# Recognizing a Helix-Turn-Helix Domain with an Antibody Fv

The site on this alphaproteobacterial DNA-binding HTH domain-containing protein poses a mixed chemical problem. Its helices display arginines, asparagines, glutamates and a methionine, and the adjoining loop adds glycine and prolines. A binder must accommodate charges of both signs and cover nonpolar surface, while replacing the hydrogen bonds that polar groups make with water.

Target sequence: MPEQQALTPSNTGLPPSSATSQTVEALRRILVGHTIADVERHLILDTLTYCLGNRTHAARILGISIRTLRNKLNEYMEAGFPVPEPGQKPALAA

Starting Fv sequence: VH: QVQLVQSGAEVKKPGASVKVSCKASGYTFTKYAIHWVRQAPGQGLEWMGYITPATGYTKYNEKFKGKATMTSDTSASTAYMELSSLRSDDTAVYYCARLTFLSDETEAYWGQGTTVTVSS VL: DIVMTQSPSTLSASVGDRVTITCKASQSIYDELAWYQQKPGKAPKLLISDASTLLSGVPSRFSGSGSGTEFTLTISSLQPDDFATYFCQQYYTTPWTFGQGTKLEIK

Backbone model:
Amino acid sequence: MPEQQALTPSNTGLPPSSATSQTVEALRRILVGHTIADVERHLILDTLTYCLGNRTHAARILGISIRTLRNKLNEYMEAGFPVPEPGQKPALAA
Amino acid sequence: QVQLVQSGAEVKKPGASVKVSCKASGYTFTKYAIHWVRQAPGQGLEWMGYITPATGYTKYNEKFKGKATMTSDTSASTAYMELSSLRSDDTAVYYCARLTFLSDETEAYWGQGTTVTVSS
Amino acid sequence: DIVMTQSPSTLSASVGDRVTITCKASQSIYDELAWYQQKPGKAPKLLISDASTLLSGVPSRFSGSGSGTEFTLTISSLQPDDFATYFCQQYYTTPWTFGQGTKLEIK
């Protein structure tokens, strides 16, 4: 199944406006030139940080299994990317 | 075949420092993290942290921050761990290891260990 | 830090015996648990990962089970080569932590 769009966490249909349209366009342009793997990694790690390291909650939000999430996180660790640990405070996300 | 070959045993006095080397062969050195694990005489194993040679990123067990410094030299396919301000309770065998726990790639390769003895 | 507690600390057994070693985690680690065998003067050898998955080349008499907080290593018919110290290790969160070890001795 396709994943939810990660750029609009509370998006319930933001009203169209020139400022809203410019914001959405700017977010789309930020993604251009990045690999799917880079976007995936940032989405996964940011979601995990939002969940305070709670892997079960993060996996649910991302629409993947906890085993898939674990494999991705271990892959990121091997590659030298910091991985949020379970129970970390939200201040690490700021 | 993957091999991790460590430098030889060291005897040091309190207050000195020591640098243990771990030379990797048989694989792409920058693809995997190198972990350091110590074992005091007659004791269990303690994870000290890891380095990722591709980026130089390090993660330390908080217990060893300020004691251990992990580095690597990608041109020599070698990881290093330096222990500073040695005390008698730093006496242990120190292992480097390549430890990967992925569902389709679980592998463990350990160095032979380096005995560091700290005595006056 | 997640504390890993093994029992028993020492186990005496004879060749041919079935032995079981238990490892308890201070909080859930799901199935992110490894078992190692270590002989004197040697580095640890990984036997089992993900609580129950045998590594290539490990004899089938070794098996692991459990999830969450309680795990077991079983040797179905003890061989002379199996007298060693066994450690569990969690890799769910850093710092990675090991159990204190179980020394399996000949009776």
């Amino acid at each position: 199944m396709p994943e939810q769009q990660a750029l609009t966490p509370s998006n319930t249909g933001l009203p169209p406006s020139s400022a809203t349209s410019q914001t959405v366009e700017a977010l789309r342009r930020i993604l251009v030139g990045h690999t799917i793997a880079d976007v995936e990694r940032h989405l996964i790690l940011d979601t995990l940080t939002y969940c305070l390291g709670n892997r079960t909650h993060a996996a649910r939000i991302l629409g993947i299994s906890i085993r898939t999430l674990r494999n991705k996180l271990n892959e990121y660790m091997e590659a030298g990317f910091p991985v949020p640990e379970p129970g970390q405070k939200p201040a690490l996300a700021a | 075949q993957v091999q991790l070959v460590q430098s030889g045993a060291e005897v040091k006095k309190p207050g000195a420092s020591v640098k243990v080397s771990c030379k990797a062969s048989g694989y792409t050195f920058t693809k995997y993290a190198i972990h350091w694990v110590r074992q005091a005489p007659g004791q269990g194993l303690e994870w000290m942290g890891y380095i990722t040679p591709a980026t130089g990123y390090t993660k330390y067990n908080e217990k060893f921050k300020g004691k251990a410094t992990m580095t690597s030299d990608t041109s020599a396919s070698t990881a290093y761990m330096e222990l500073s301000s040695l005390r008698s309770d730093d006496t242990a065998v120190y292992y480097c290891a390549r430890l990967t726990f992925l569902s389709d790639e679980t592998e463990a390769y350990w160095g032979q260990g380096t005995t560091v003895t700290v005595s006056s | 830090d997640i504390v890993m507690t093994q029992s028993p600390s020492t186990l005496s057994a004879s060749v041919g015996d079935r032995v079981t070693i238990t490892c308890k985690a201070s909080q859930s680690i799901y199935d992110e648990l490894a078992w190692y065998q270590q002989k004197p003067g040697k580095a640890p050898k990984l036997l089992i990962s993900d609580a129950s998955t045998l590594l290539s080349g490990v004899p089938s008499r070794f098996s692991g089970s459990g999830s969450g907080t309680e795990f077991t290593l079983t040797i179905s018919s003890l061989q002379p080569d199996d007298f060693a110290t066994y450690f569990c290790q969690q890799y769910y969160t850093t710092p990675w932590t090991f159990g204190q070890g179980t020394k399996l001795e000949i009776k």

All structures and effects here are computed, so each verdict rests on a prediction and not on an experiment. Residues are numbered sequentially along each chain, not by an antibody convention. Each mutant is built on, and compared with, the best design so far, called the reference.

## Heavy-chain T55Q

Heavy-chain T55, in CDR-H2, only grazes target A79 and G80. The T55Q mutant shows greatly reduced predicted binding. No reliable pose emerges, but glutamine may be too long for a position so near the target backbone.

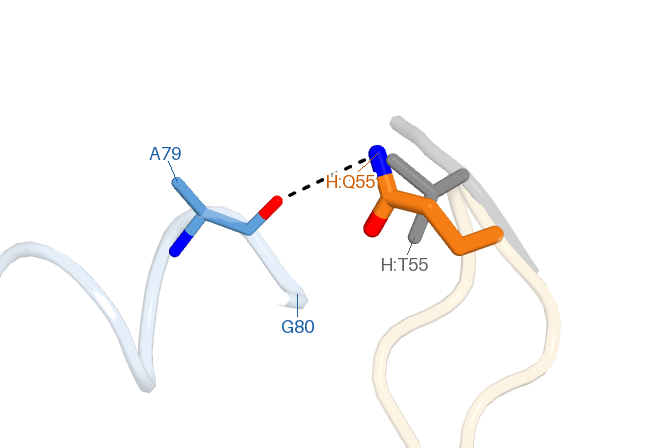
Heavy-chain T55Q beside target A79 and G80, with the old side chain gray, the new one orange and target residues blue. In every panel, a dashed line is a polar contact in that particular model; the text goes by what most predictions agree on, which may be fewer bonds.

## Heavy-chain Y57M and light-chain T94Y

Heavy-chain Y57, in CDR-H2, lies against target G80 and P82, while light-chain T94, in CDR-L3, hydrogen-bonds to target E85 through both backbone and side chain. In the model, the two swaps appear to compromise binding. The new contacts are uncertain, and losing either the flat ring or the closely held hydroxyl could be responsible.

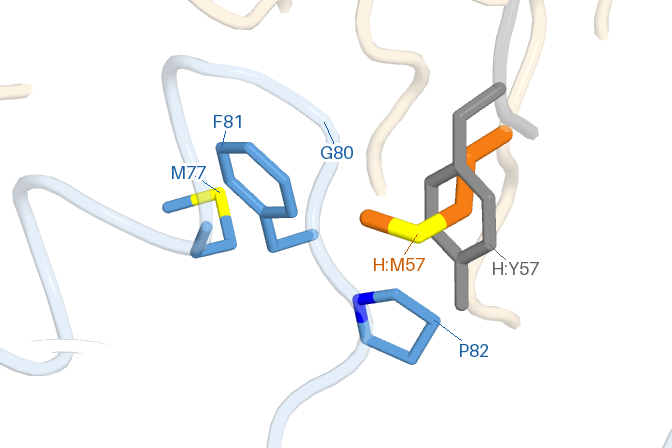
Heavy-chain Y57M with target M77, G80, F81 and P82.

## Heavy-chain Y50V and light-chain W96L

Heavy-chain Y50, in CDR-H2, rests on target M77, which light-chain W96 of CDR-L3 also brushes. When Y50V and W96L enter the reference, predicted binding declines steeply. The complex cannot be placed with confidence. Shrinking both aromatics plausibly removes the walls around the methionine.

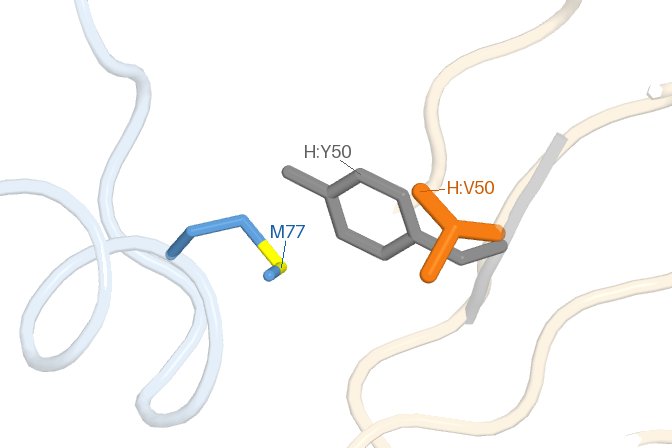
Heavy-chain Y50V near target M77, overlaid on the reference pose.

## Light-chain Y30W and T94P

Light-chain Y30, in CDR-L1, hydrogen-bonds to target T56 and leans on I66, and light-chain T94 holds target E85. Compared with the reference, the binder carrying Y30W and T94P shows a large loss of predicted affinity. Its pose is unresolved. Tryptophan lacks the hydroxyl, and proline lacks both a hydroxyl and a backbone NH, so either swap could break hydrogen bonds.

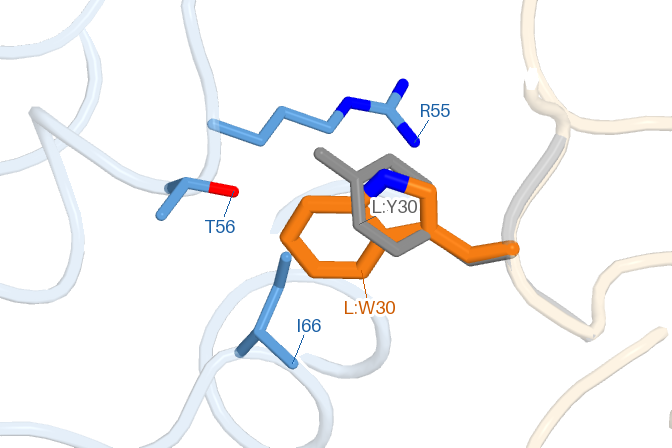
Light-chain Y30W with target R55, T56 and I66, overlaid on the reference pose.

## Heavy-chain Y32K and Y50H

Heavy-chain Y32, in CDR-H1, skims target E78, and heavy-chain Y50 covers target M77. Carrying Y32K and Y50H, the binder is predicted to bind worse than the reference. No dependable structure shows whether lysine reaches E78. The smaller, more polar histidine may be a poorer partner for methionine.

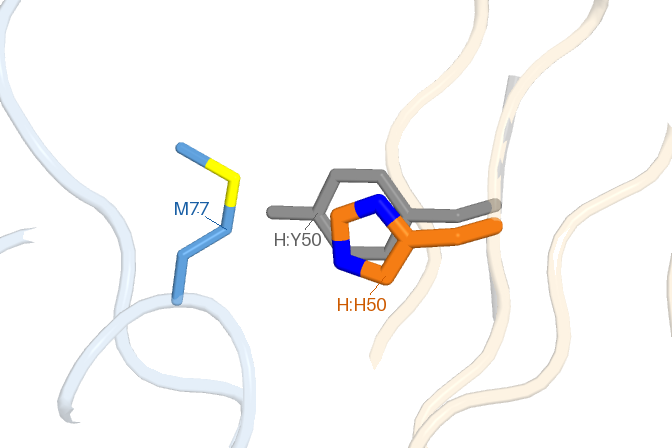
Heavy-chain Y50H beside target M77.

## Heavy-chain Y50R and S103G

Heavy-chain Y50 contacts target M77, and heavy-chain S103, in CDR-H3, hydrogen-bonds to target N71 through backbone and hydroxyl. The Y50R/S103G mutant shows sharply reduced computed binding. Its geometry is uncertain, but arginine would bring charge to a nonpolar contact, and glycine may loosen the loop.

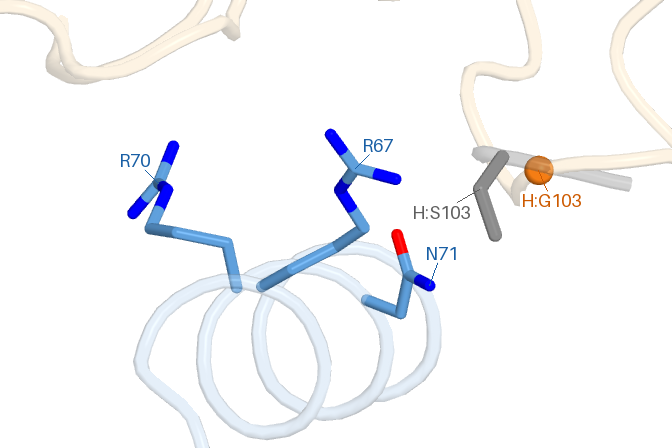
Heavy-chain S103G with target R67, R70 and N71.

## Light-chain D31Y

Light-chain D31, in CDR-L1, forms salt bridges with target R67 and R70. By prediction, D31Y appears to compromise binding severely. No trustworthy pose results. The likely cost is charge, since a neutral ring cannot offset neighboring arginines as a carboxylate does.

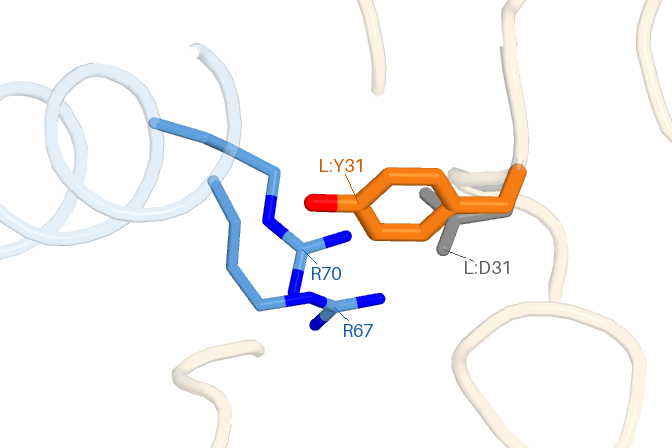
Light-chain D31Y with target R67 and R70, overlaid on the reference pose.

## Light-chain E32I

Light-chain E32, also in CDR-L1, pairs with the charge of target R55 and lies along R70. When E32I is introduced, modelled binding declines. Isoleucine's contacts are unclear, but it cannot form a salt bridge, and this reference seems to need the negative charge.

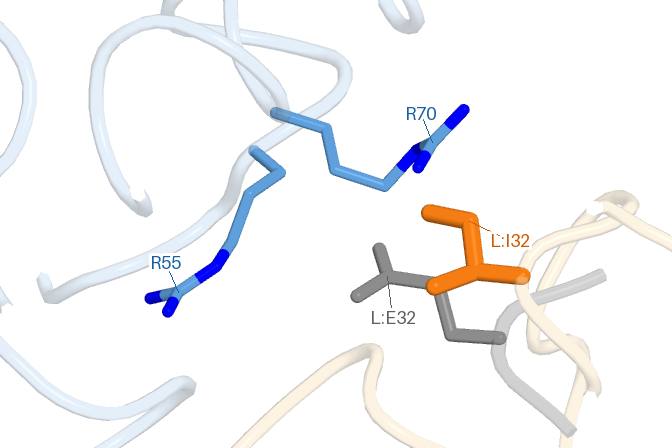
Light-chain E32I with target R55 and R70.

## Heavy-chain T55Q and light-chain E32Y

Heavy-chain T55 sits at the fringe of target A79 and G80, while light-chain E32 engages target R55 and R70. Relative to the reference, the double mutant shows a large loss of computed affinity. It has no settled pose. T55Q alone is already very damaging, so the share of E32Y is unknown.

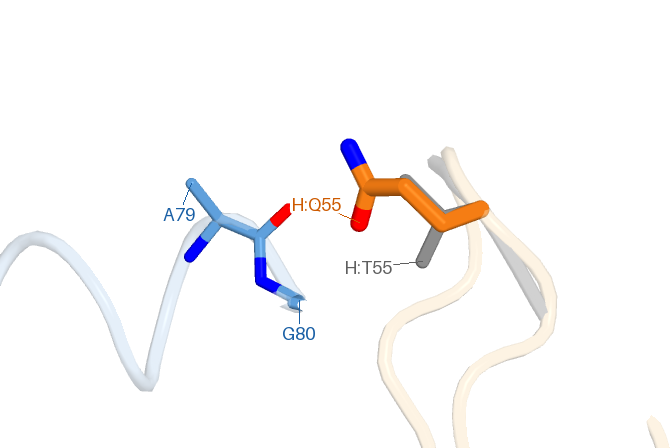
Heavy-chain T55Q near target A79 and G80, overlaid on the reference pose.

## Light-chain T94Y

Here light-chain T94, a hydrogen-bond partner of target E85, changes alone. Carrying T94Y, the binder is expected to bind far worse than the reference. The pose is unreliable, but tyrosine probably holds its hydroxyl too far out to replace threonine's. The contacts do not explain the milder loss when heavy-chain Y57M accompanies it.

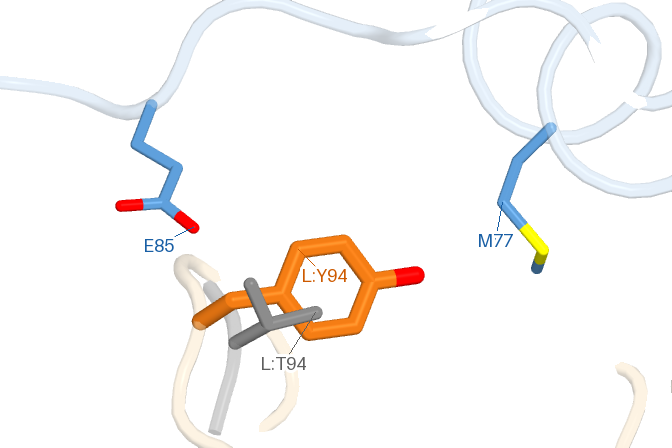
Light-chain T94Y with target M77 and E85.

## Heavy-chain T55N

The reference is still the starting design, where heavy-chain T55 scarcely reaches target A79 and G80. The T55N mutant shows improved predicted binding and becomes the reference. Asparagine settles against G80 and hydrogen-bonds to its backbone, which glycine leaves accessible. Glutamine offers the same amide one methylene farther out and fares much worse, so reach appears decisive.

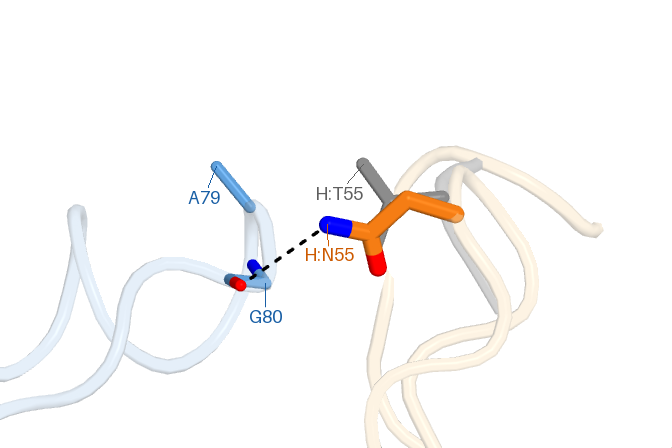
Heavy-chain T55N with target A79 and G80.

## Heavy-chain S103F and light-chain E32T

Heavy-chain S103 hydrogen-bonds to target N71, and light-chain E32 now forms salt bridges with both target R55 and R70. In the model, S103F with E32T appears to weaken binding greatly. No credible pose separates two possible causes: a bulky ring in a polar spot, and a lost charge.

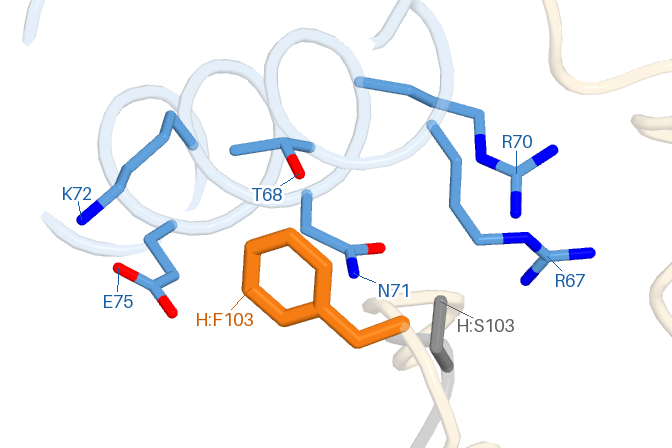
Heavy-chain S103F with target R67, T68, R70, N71, K72 and E75, overlaid on the reference pose.

## Heavy-chain L102M and S103T

In CDR-H3, heavy-chain L102 lies across target N71, N74 and E75, and its neighbor S103 bonds to N71. When L102M and S103T are introduced, predicted binding improves, and both swaps are kept.

Methionine touches the same residues as leucine. Threonine preserves the bonds to N71 and adds one to target R70, while heavy-chain Y32 closes onto target E78. The added bond or methionine's flexibility may help, but neither swap is tested alone.

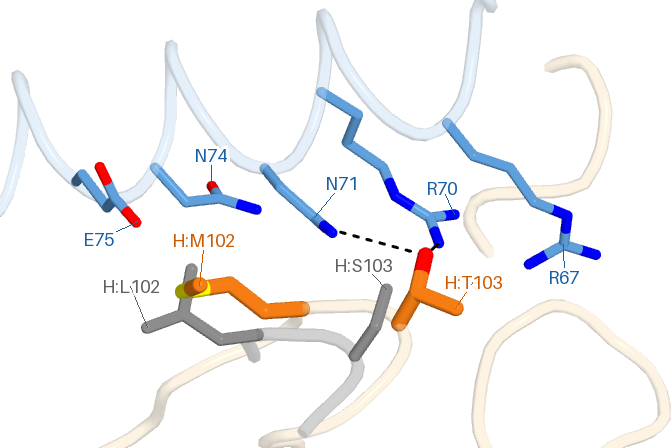
Heavy-chain L102M and S103T with target R67, R70, N71, N74 and E75.

## Light-chain T93W

Light-chain T93, in CDR-L3, hydrogen-bonds to target E85 and rests on P86. Compared with the reference, the T93W binder shows a loss of predicted affinity. It adopts a different pose, with tryptophan against target H34, D38 and H42. The indole probably fits poorly beside E85, and the alternative contacts do not seem to compensate.

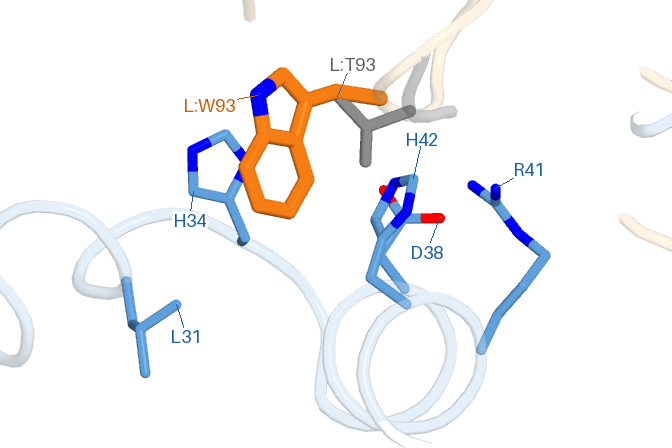
Light-chain T93W with target L31, H34, D38, R41 and H42, the reference binder overlaid on the new pose.

## Heavy-chain A33L and F101Y

Heavy-chain A33 (CDR-H1) and F101 (CDR-H3) use their backbones to hydrogen-bond to target E78 and N74, respectively. Carrying A33L and F101Y, the binder is predicted to bind far worse than the reference.

Leucine presses on target M77 and E78, Y101 makes backbone bonds to target R70 and N74, and heavy-chain T52 bonds to the backbone of M77. However, E78 loses its hydrogen bonds to heavy-chain positions 33 and 100 and its contact with heavy-chain Y32. Light-chain D31 also loses its bridge to R70. Leucine may crowd E78 away from its polar partners, although the tyrosine could contribute.

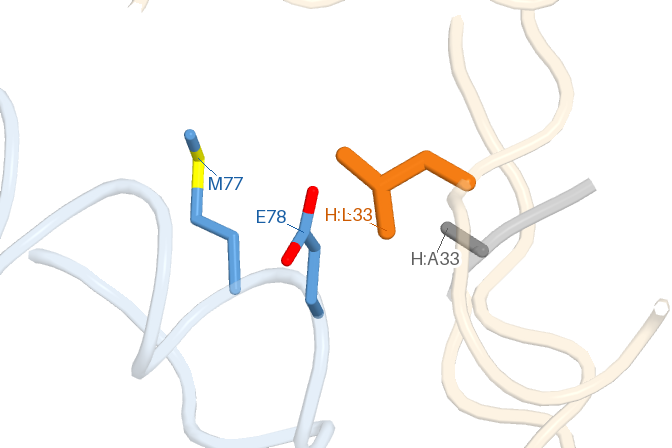
Heavy-chain A33L with target M77 and E78.

## Heavy-chain T52A and light-chain Y30E

Heavy-chain T52, in CDR-H2, contacts target E78 and G80, while light-chain Y30 by now only grazes target T56. The T52A/Y30E mutant shows improved computed binding and becomes the reference.

Light-chain E30 lies along target R70 and forms a salt bridge with it. Alanine touches target residues 77 to 80 only lightly, heavy-chain A54 gains contact with target A79, and light-chain T93 leaves target P86. The new charge pair is a plausible cause, but the smaller side chain may also let CDR-H2 seat better.

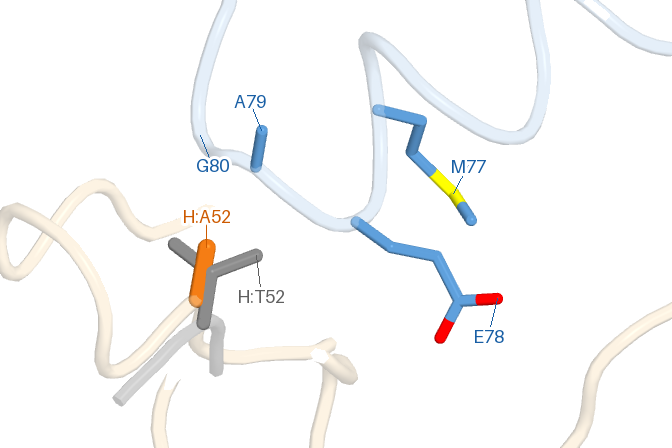
Heavy-chain T52A with target M77, E78, A79 and G80.

## Light-chain E32I beside E30

Light-chain E32 still forms a salt bridge with target R55 and lies against R70. In this setting, E32I appears neutral for predicted binding, and the reference keeps its glutamate. Isoleucine retains the contact with R70, but R55 loses the salt bridge and its hydrogen bond to the light-chain Y92 backbone. The same swap hurts the starting design, so the intervening changes, perhaps especially the acid at light-chain position 30, seem to cushion it.

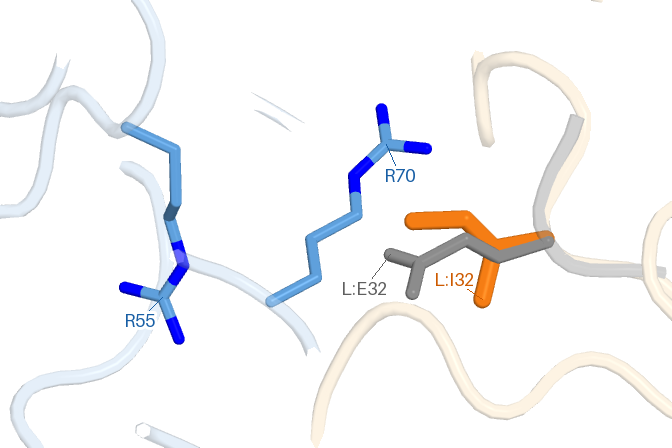
Light-chain E32I beside target R55 and R70.

## What this target asks of a binder

The best design carries heavy-chain T52A, T55N, L102M and S103T with light-chain Y30E. Its interface is confidently modelled, and it is predicted to bind far better than the start.

Final Fv sequence: VH: QVQLVQSGAEVKKPGASVKVSCKASGYTFTKYAIHWVRQAPGQGLEWMGYIAPANGYTKYNEKFKGKATMTSDTSASTAYMELSSLRSDDTAVYYCARLTFMTDETEAYWGQGTTVTVSS VL: DIVMTQSPSTLSASVGDRVTITCKASQSIEDELAWYQQKPGKAPKLLISDASTLLSGVPSRFSGSGSGTEFTLTISSLQPDDFATYFCQQYYTTPWTFGQGTKLEIK

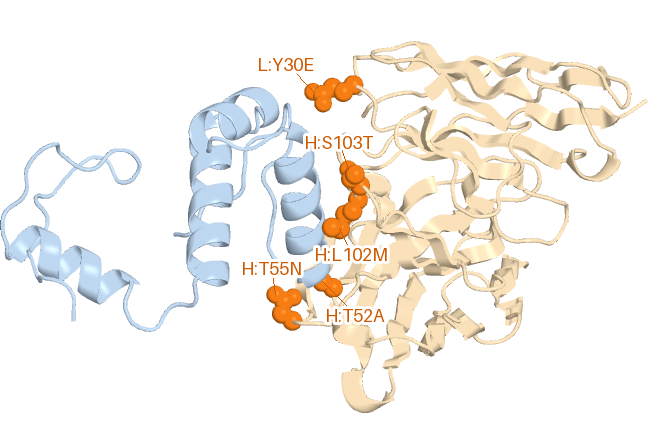
The final complex, with the target pale blue, the binder pale orange and side chains that differ from the start as orange spheres.

The predictions favor an acidic CDR-L1 facing the target's arginines. Light-chain E30 and D31 pair with target R70, and light-chain E32 with target R55, although that last bridge appears dispensable in the final setting. The target's glutamates suit compact hydrogen-bond donors: heavy-chain T100 and the A33 backbone for E78, and light-chain T93 and T94 for E85, which also pairs with heavy-chain K59.

In the heavy chain, the favored design keeps aromatic Y50 on target M77 and Y57 on target G80 and P82. It has a small residue at 52, a short amide at 55 for the G80 backbone, and a flexible nonpolar side chain at 102 beside a small hydroxyl-bearing one at 103.

The predictions discourage glutamine at heavy-chain 55, tyrosine in place of light-chain D31, and large aromatics at light-chain 93 or 94. On the weaker evidence of paired swaps, they also discourage replacing heavy-chain Y50 or putting bulky residues at heavy-chain 33 or 103.